The target is an MPN domain-containing protein from Candidatus Verstraetearchaeota.

Target sequence: MFKQVQISRDALEAFLEMCREMYPNENIMLIRGKIKGDKAVVSEFLIPPFSTYGKGFSGFSTHMIPFDLSIIGVAHSHPSGNASPSTEDLNYFYGRLMIIAGWPYAERDIRAYNSKGERLDITIL

Starting minibinder sequence: DDEPEIPPNYEVLERVKEIFTTESGKEITVFITAVRDENGKLWLKIELRKDPDAPPDFPQGMEIIKIMFELQDKFLDQ

Modelled complex:
Amino acid sequence: MFKQVQISRDALEAFLEMCREMYPNENIMLIRGKIKGDKAVVSEFLIPPFSTYGKGFSGFSTHMIPFDLSIIGVAHSHPSGNASPSTEDLNYFYGRLMIIAGWPYAERDIRAYNSKGERLDITIL
Amino acid sequence: DDEPEIPPNYEVLERVKEIFTTESGKEITVFITAVRDENGKLWLKIELRKDPDAPPDFPQGMEIIKIMFELQDKFLDQ
Repeated sequence: MFKQVQISRDALEAFLEMCREMYPNENIMLIRGKIKGDKAVVSEFLIPPFSTYGKGFSGFSTHMIPFDLSIIGVAHSHPSGNASPSTEDLNYFYGRLMIIAGWPYAERDIRAYNSKGERLDITIL
Repeated sequence: DDEPEIPPNYEVLERVKEIFTTESGKEITVFITAVRDENGKLWLKIELRKDPDAPPDFPQGMEIIKIMFELQDKFLDQ
């Protein structure tokens, strides 16, 4: 069971910027990374295929993505500012890691949780 | 381009169709196809019929993600 999360600074900045661009709507992203010993090492956040970021195109979209063991969880944003998981967030826990960012989406506004809802320590690389 | 095709040498493992209803009452149809490439790597092809006035919101997005992880568990957990 891993106990801490390491996130590259570039990945974190990209995630938080997308959260800001989506505000006041919730942002949902996939987490790519590796579980190594007691650490989860997050390398990037991926835009999910159902994203509306490309508004104004046709009503049909198609995406093909690799979905191997490097996809370890889901990250999303809380426009309300509370980065604690709701009961619904815990019921929709997928993968091995959940990351939540609360408005105003600064580095201090991010929290990570395991599948039991336990908060994990975050280190920014 | 937003129209990737499944190469003919990939193996189709499973195709899932789901229909979701938004809070505004609009239907969203999604097809998720699990395929394995020639190197044994798992890919998911997601086809989403968007209503330009009613894109998926957070609950529908999480349901789509649920299916994606279920397919991962089914085809990578050996």

Every structure and effect described here comes from computer prediction of the interface, not from measurement.

The first mutant carries F69→M and Q72→D in the binder's helix, and it ranks lower than the start. Binder F69 originally lies among target F67, I71, V74 and Y94, while Q72 touches target F67 and hydrogen-bonds to the backbone of target D68. The mutant cannot be placed reliably, so its contacts are unknown. The starting sequence remains the working design.

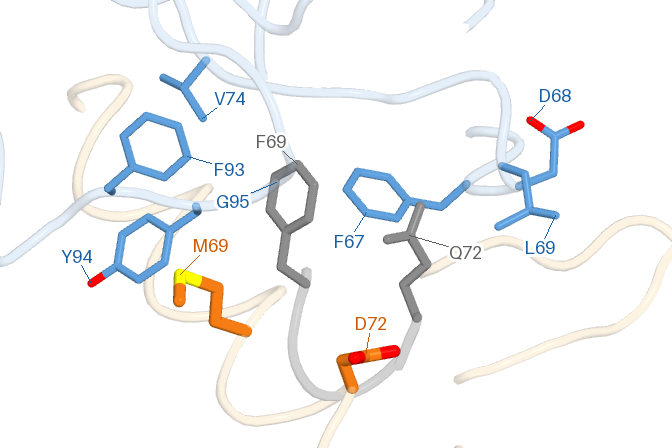
F69→M and Q72→D laid onto the earlier pose near target F67, D68 and Y94, with old side chains gray, new ones orange and target residues blue. Only one of the repeated predictions is pictured each time, with dashes for its possible hydrogen bonds; the description keeps to bonds found in a majority of the models.

Pairing E3→Q in a binder loop with Q72→E gives a large predicted loss. Binder E3 only grazes target T62. Glutamate at 72 cannot donate glutamine's hydrogen bond and may repel target D68, but the mutant's binding geometry is too uncertain to confirm this.

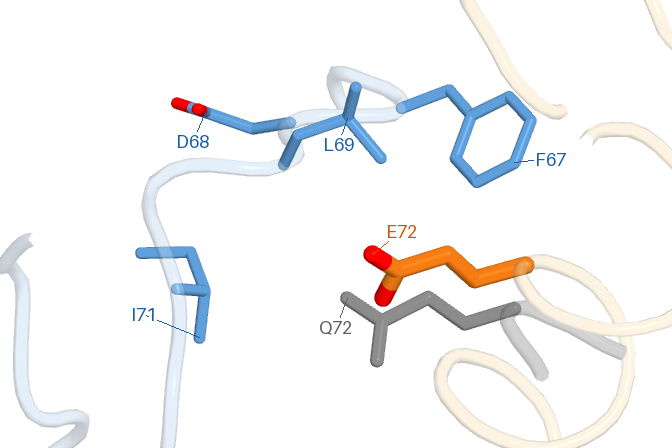
Q72→E beside target F67, D68, L69 and I71.

The helix swaps I64→L and F69→W are predicted to be damaging. Binder I64 rests against target F50, and F69 occupies a largely nonpolar patch. Tryptophan may be too bulky there, although no dependable pose is available to show it.

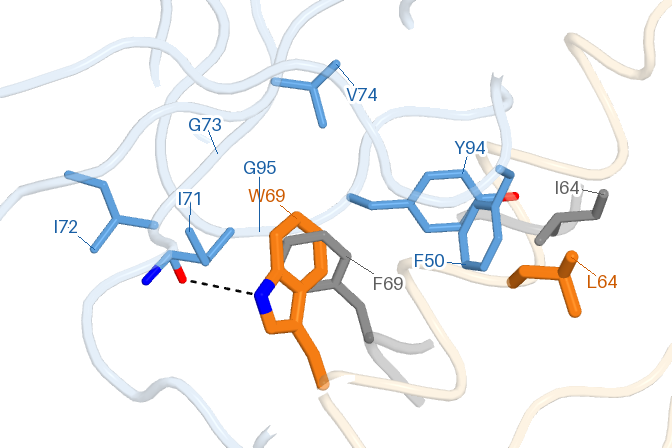
F69→W and I64→L with target F50, I71, V74 and Y94.

With L48→Y in the binder's third strand and E63→D and K66→I in its helix, the predicted effect is negative. In the working design, L48 meets target F50, E63 brushes target Y92 and K66 lies against target Y94. The new side chains cannot be located with confidence, leaving the cause open.

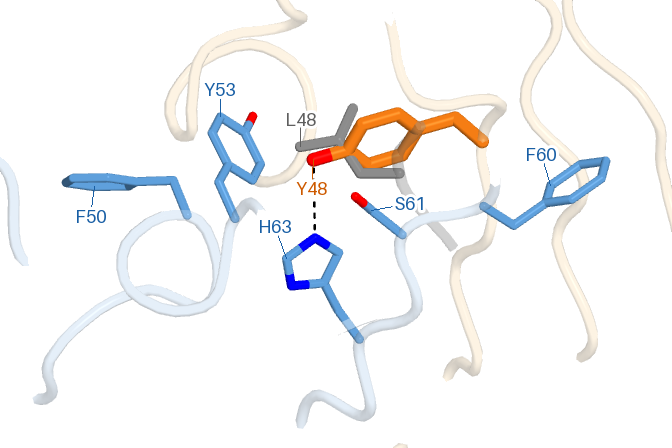
L48→Y among target F50, Y53, S61 and H63.

Combining the loop swap K50→T with the helix swap E63→K brings a large predicted gain. Binder T50 gives up lysine's hydrogen bond to the backbone of target S51, keeps the backbone pairing with target G59, and now rests on target F57 and G59. Binder K63 settles against target Y92, as does K66, while binder E70 and D73 reach target Y94. Threonine may suit the extended backbone, and lysine can lay its long chain along an aromatic ring, but their contributions cannot be separated. Both swaps enter the working design.

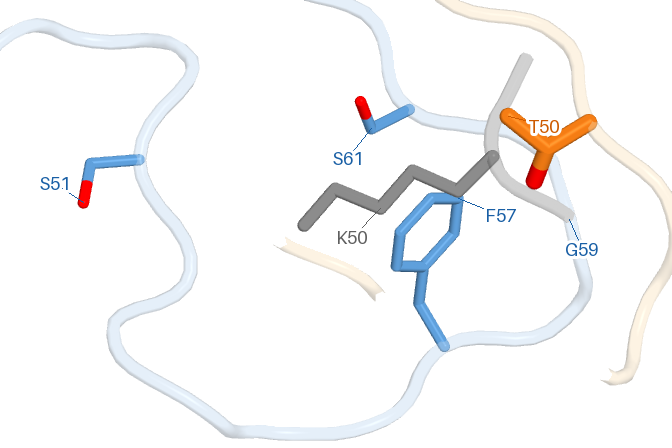
K50→T beside target S51, F57 and G59.

The strand swaps W43→Y and L44→A are predicted to be strongly damaging. Binder Y43 still touches target M64, I65 and P66, though with a smaller ring. Binder A44 keeps its backbone hydrogen bond to target I65 and its contact with target F67, but its side chain no longer reaches the isoleucine. Shrinking both neighbors probably buries less nonpolar surface.

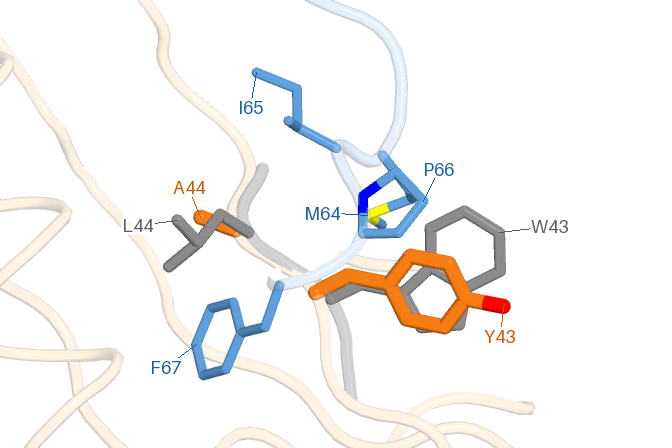
W43→Y and L44→A along target M64, I65, P66 and F67.

A mutant with I65→T and K66→F in the helix ranks far lower. Binder I65 sits among target L30, P48, F50 and V74, and K66 leans on target Y92. A smaller, polar threonine plausibly suits that hydrophobic pocket poorly, but the pose is unreliable and the phenylalanine may also contribute.

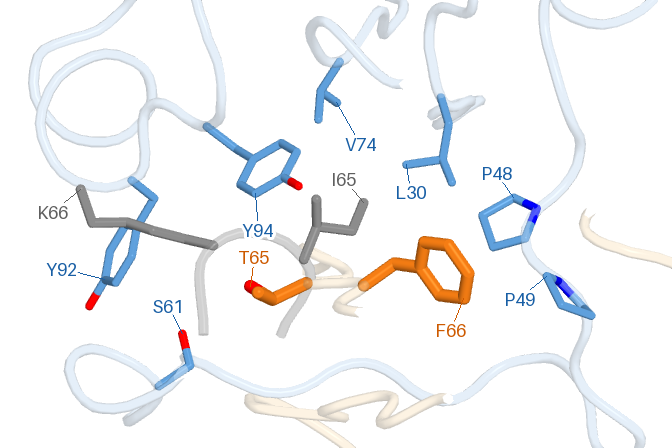
I65→T and K66→F near target L30, P48, V74 and Y92.

Together, L44→A in the strand, T50→A in the following loop and G61→I in the helix are predicted to be advantageous. Both alanines retain their backbone hydrogen bonds, to target I65 and G59 respectively, while losing side-chain contact with those residues. Binder I61 presses against target I28, which glycine hardly reaches, and binder P52 and P55 gain contacts with target G59 and F57. The added hydrophobic bulk may outweigh the trimming. All three swaps are carried forward. Since L44→A appears here too, its earlier loss may reflect W43→Y or that particular pairing.

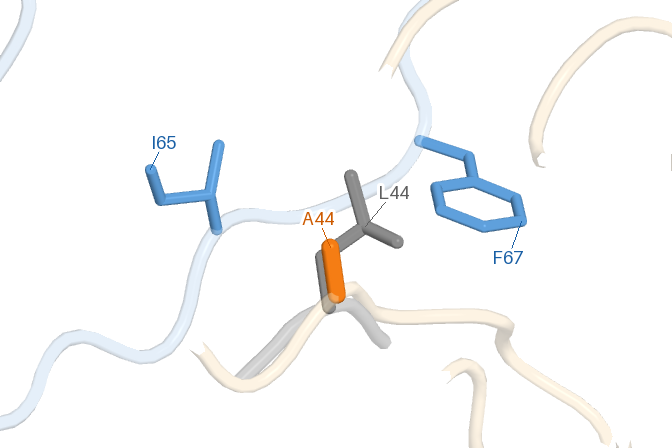
L44→A beside target I65 and F67.

Introducing P59→S and I64→P into the helix produces a large predicted loss. Binder S59 scarcely reaches target E88, on which the proline rests. Binder P64 still meets target F50, but binder I65 and M68 both lose that ring. Proline lacks a backbone amide hydrogen, so placing it further into the helix may distort this face.

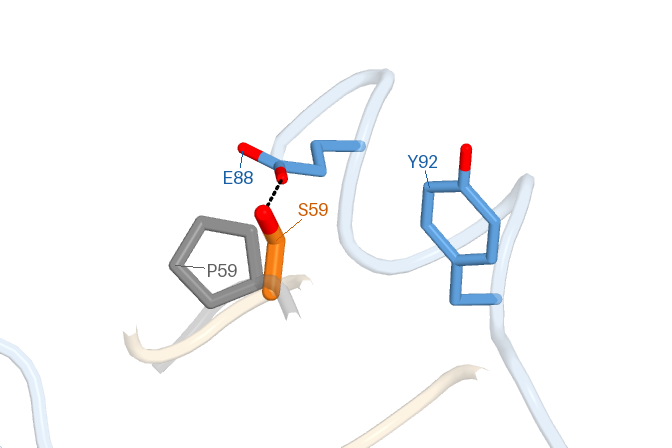
P59→S near target E88 and Y92.

For the strand swaps A44→F and L48→F, the predicted effect is strongly negative. Binder F44 has the same partners as alanine, while F48 adds contacts with target F50, F57 and H63. Both backbone hydrogen bonds survive, but binder E47 loses target F60 and binder P52 loses target G59. The two rings may shift the strand, though the contacts do not clearly explain so large an effect.

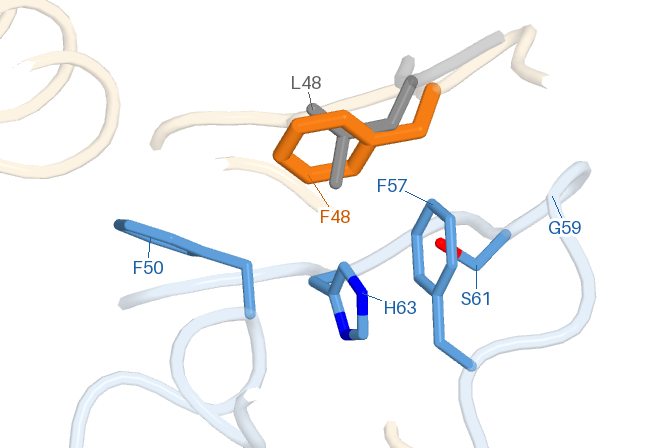
L48→F among target F50, F57 and H63.

The mutant bearing A44→D in the strand, A54→V in the loop and M62→D in the helix ranks lower. Binder D44 keeps alanine's contacts, and V54 gains packing and a backbone hydrogen bond with target F57. Binder D62, however, loses methionine's contacts with target I28 and V74 and brings a negative charge close to target D89. Repulsion and lost hydrophobic packing plausibly outweigh the new bond.

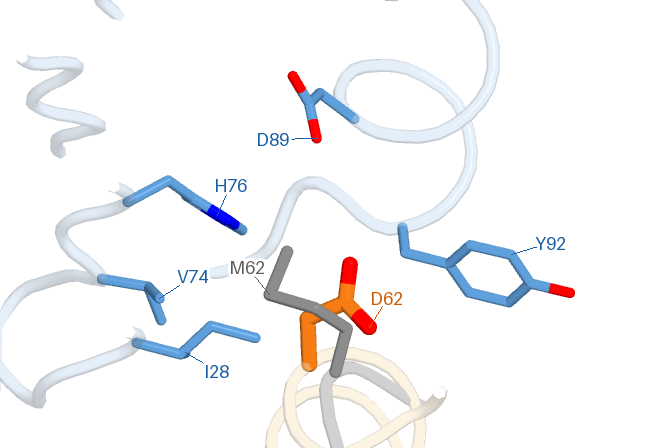
M62→D with target I28, V74, D89 and Y92.

Making L48→I in the strand alongside I64→E and I65→L in the helix is predicted to be severely damaging. Binder I48 picks up target F50 and Y53. Binder E64 sets a charged side chain against target F50, and L65 trades target I28 for V74, while binder M68 loses target F50. Either the charge or the altered branching could unsettle this hydrophobic cluster.

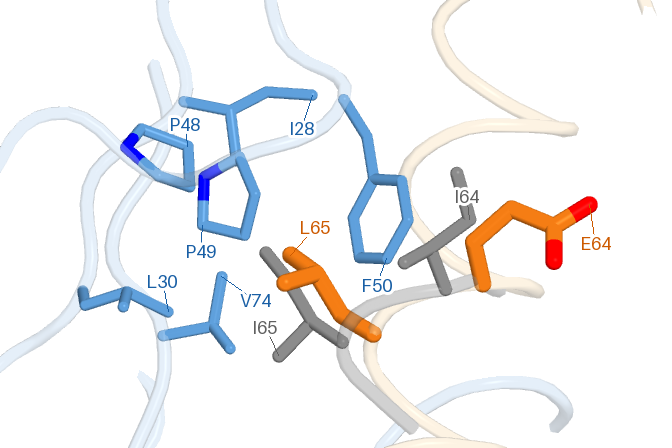
I65→L and I64→E near target I28, L30, F50 and V74.

The swaps A50→K in the loop and F58→P at the start of the helix yield a predicted loss. Binder K50 keeps the backbone bond to target G59 but moves its packing from target F57 to S61. Binder P58 retains target E26 and I28 but lacks phenylalanine's contact with target H76. Each swap gives up contact with a ring, and either could matter.

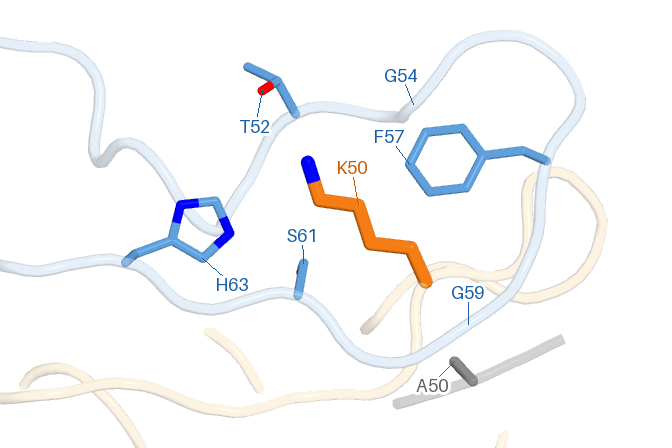
A50→K near target F57, G59 and S61, with the old binder laid onto the new pose.

When the loop swaps Y10→F and L76→M accompany I65→Y in the helix, the mutant ranks much lower. Binder F10 still touches target M64, and M76 still touches target F67 and L69. Binder Y65 keeps target F50 and reaches P48, but loses target I28 and L30. This suggests that a large ring with a polar tip fits the pocket poorly, although the swap is not tested alone.

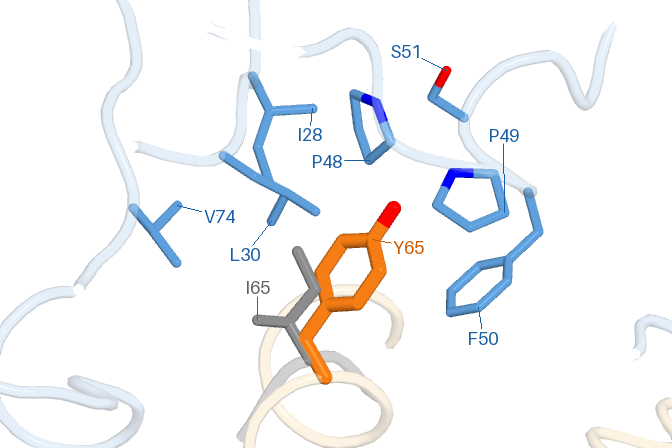
I65→Y among target I28, L30, P48 and F50.

The strand swaps I46→V and L48→I are predicted to be tolerated, with essentially no change in rank. Binder V46 keeps target F50 but loses target I65, while I48 gains target F57. The backbone bonds to target H63 and S61 persist, consistent with the preference of beta-branched residues for strands. Neither swap is adopted from this mutant.

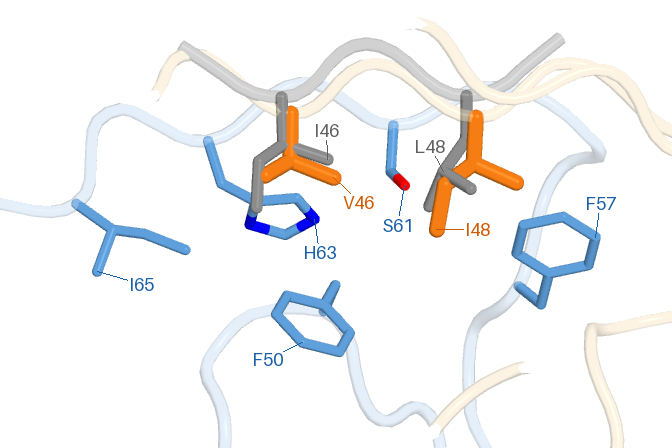
I46→V and L48→I beside target F50, F57, S61, H63 and I65.

A large predicted loss follows from E47→Q in the strand with I64→V and Q72→R in the helix. Binder Q47 adds target T62, V64 stays on target F50, and R72 adds a hydrogen bond to the backbone of target I71. Meanwhile, binder P59, K63 and I65 lose target E88, Y92 and F50, respectively. Accommodating the long arginine or the shorter valine may cost the helix its fit elsewhere.

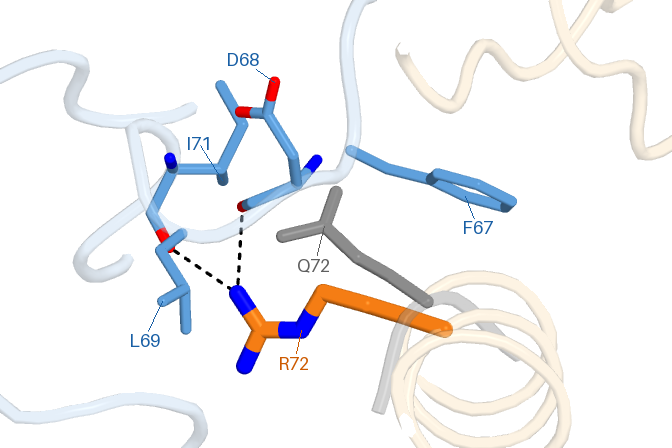
Q72→R with target F67, D68, L69 and I71.

With P56→F in the loop and L71→F in the helix, the predicted effect is negative. Both original residues lie at the fringe of the interface. Binder F56 now meets target F50 and F57, and F71 meets target F67, but binder P52 and P55 lose their contacts along target F57 to G59. Proline at 56 may help by shaping the loop for its neighbors.

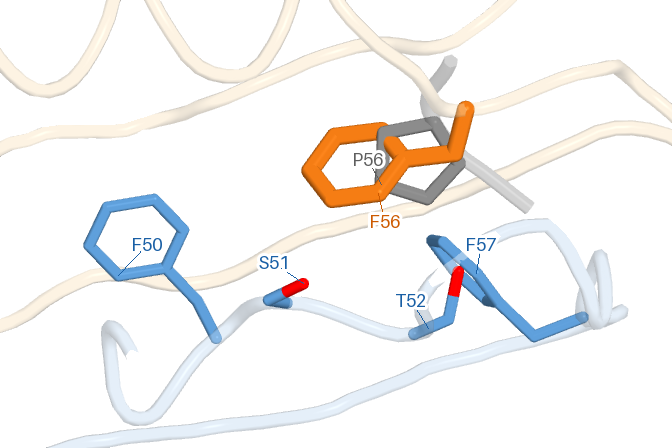
P56→F near target F50, S51, T52 and F57.

Joining L48→I in the strand to F69→L in the helix gives a predicted gain. Binder I48 again reaches target F57 and keeps its backbone bond to target S61. Binder L69 retains target Y94 but loses I71, and binder M68 leaves target F50. The neutral result for L48→I with I46→V hints at a role for F69→L, but neither swap is isolated, and the contacts offer no clear explanation. Both are kept.

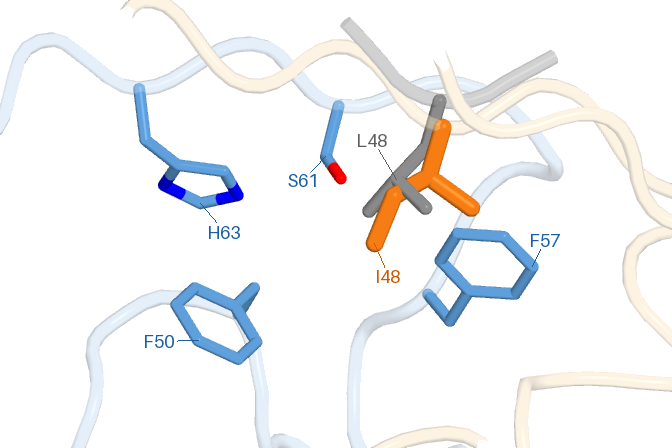
L48→I among target F50, F57, S61 and H63.

This working design is the best overall, ranking far above the start with a confidently predicted interface. It carries L44→A, L48→I, K50→A, G61→I, E63→K and F69→L.

Final sequence: DDEPEIPPNYEVLERVKEIFTTESGKEITVFITAVRDENGKLWAKIEIRADPDAPPDFPQIMKIIKIMLELQDKFLDQ

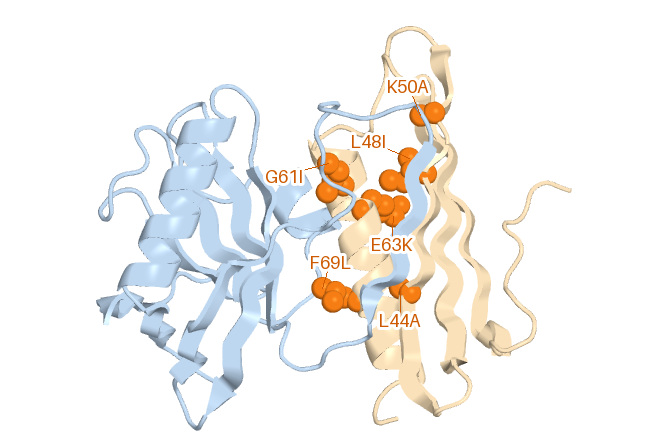
The final complex, with the target pale blue, the binder pale orange and side chains that differ from the start as orange spheres.

The predictions favor a binder that pairs a strand with the target's backbone and lays a helix across its hydrophobic surface. Binder positions 42, 44, 46, 48 and 50 hydrogen-bond to target F67, I65, H63, S61 and G59. Small or aliphatic side chains suit this row, with alanine at 44 and 50 and isoleucine at 46 and 48, while the broad ring of binder W43 covers target M64 to P66.

On the helix, the favored pattern sets hydrophobic F58, I61, M62, I64 and I65 against the patch around target I28, L30 and F50. Binder K63, K66, L69, E70 and D73 engage target Y92 and Y94, and a neutral Q72 bonds to the backbone of target D68.

Because the swaps come in groups, what to avoid is inferred: aromatic rings at binder 44 and 48, acidic residues at 62, 64 and 72, polar or bulky replacements at 65, new prolines in the helix, and removal of P56 or P59. Added contacts alone do not ensure a predicted gain, particularly when existing packing is lost along the way.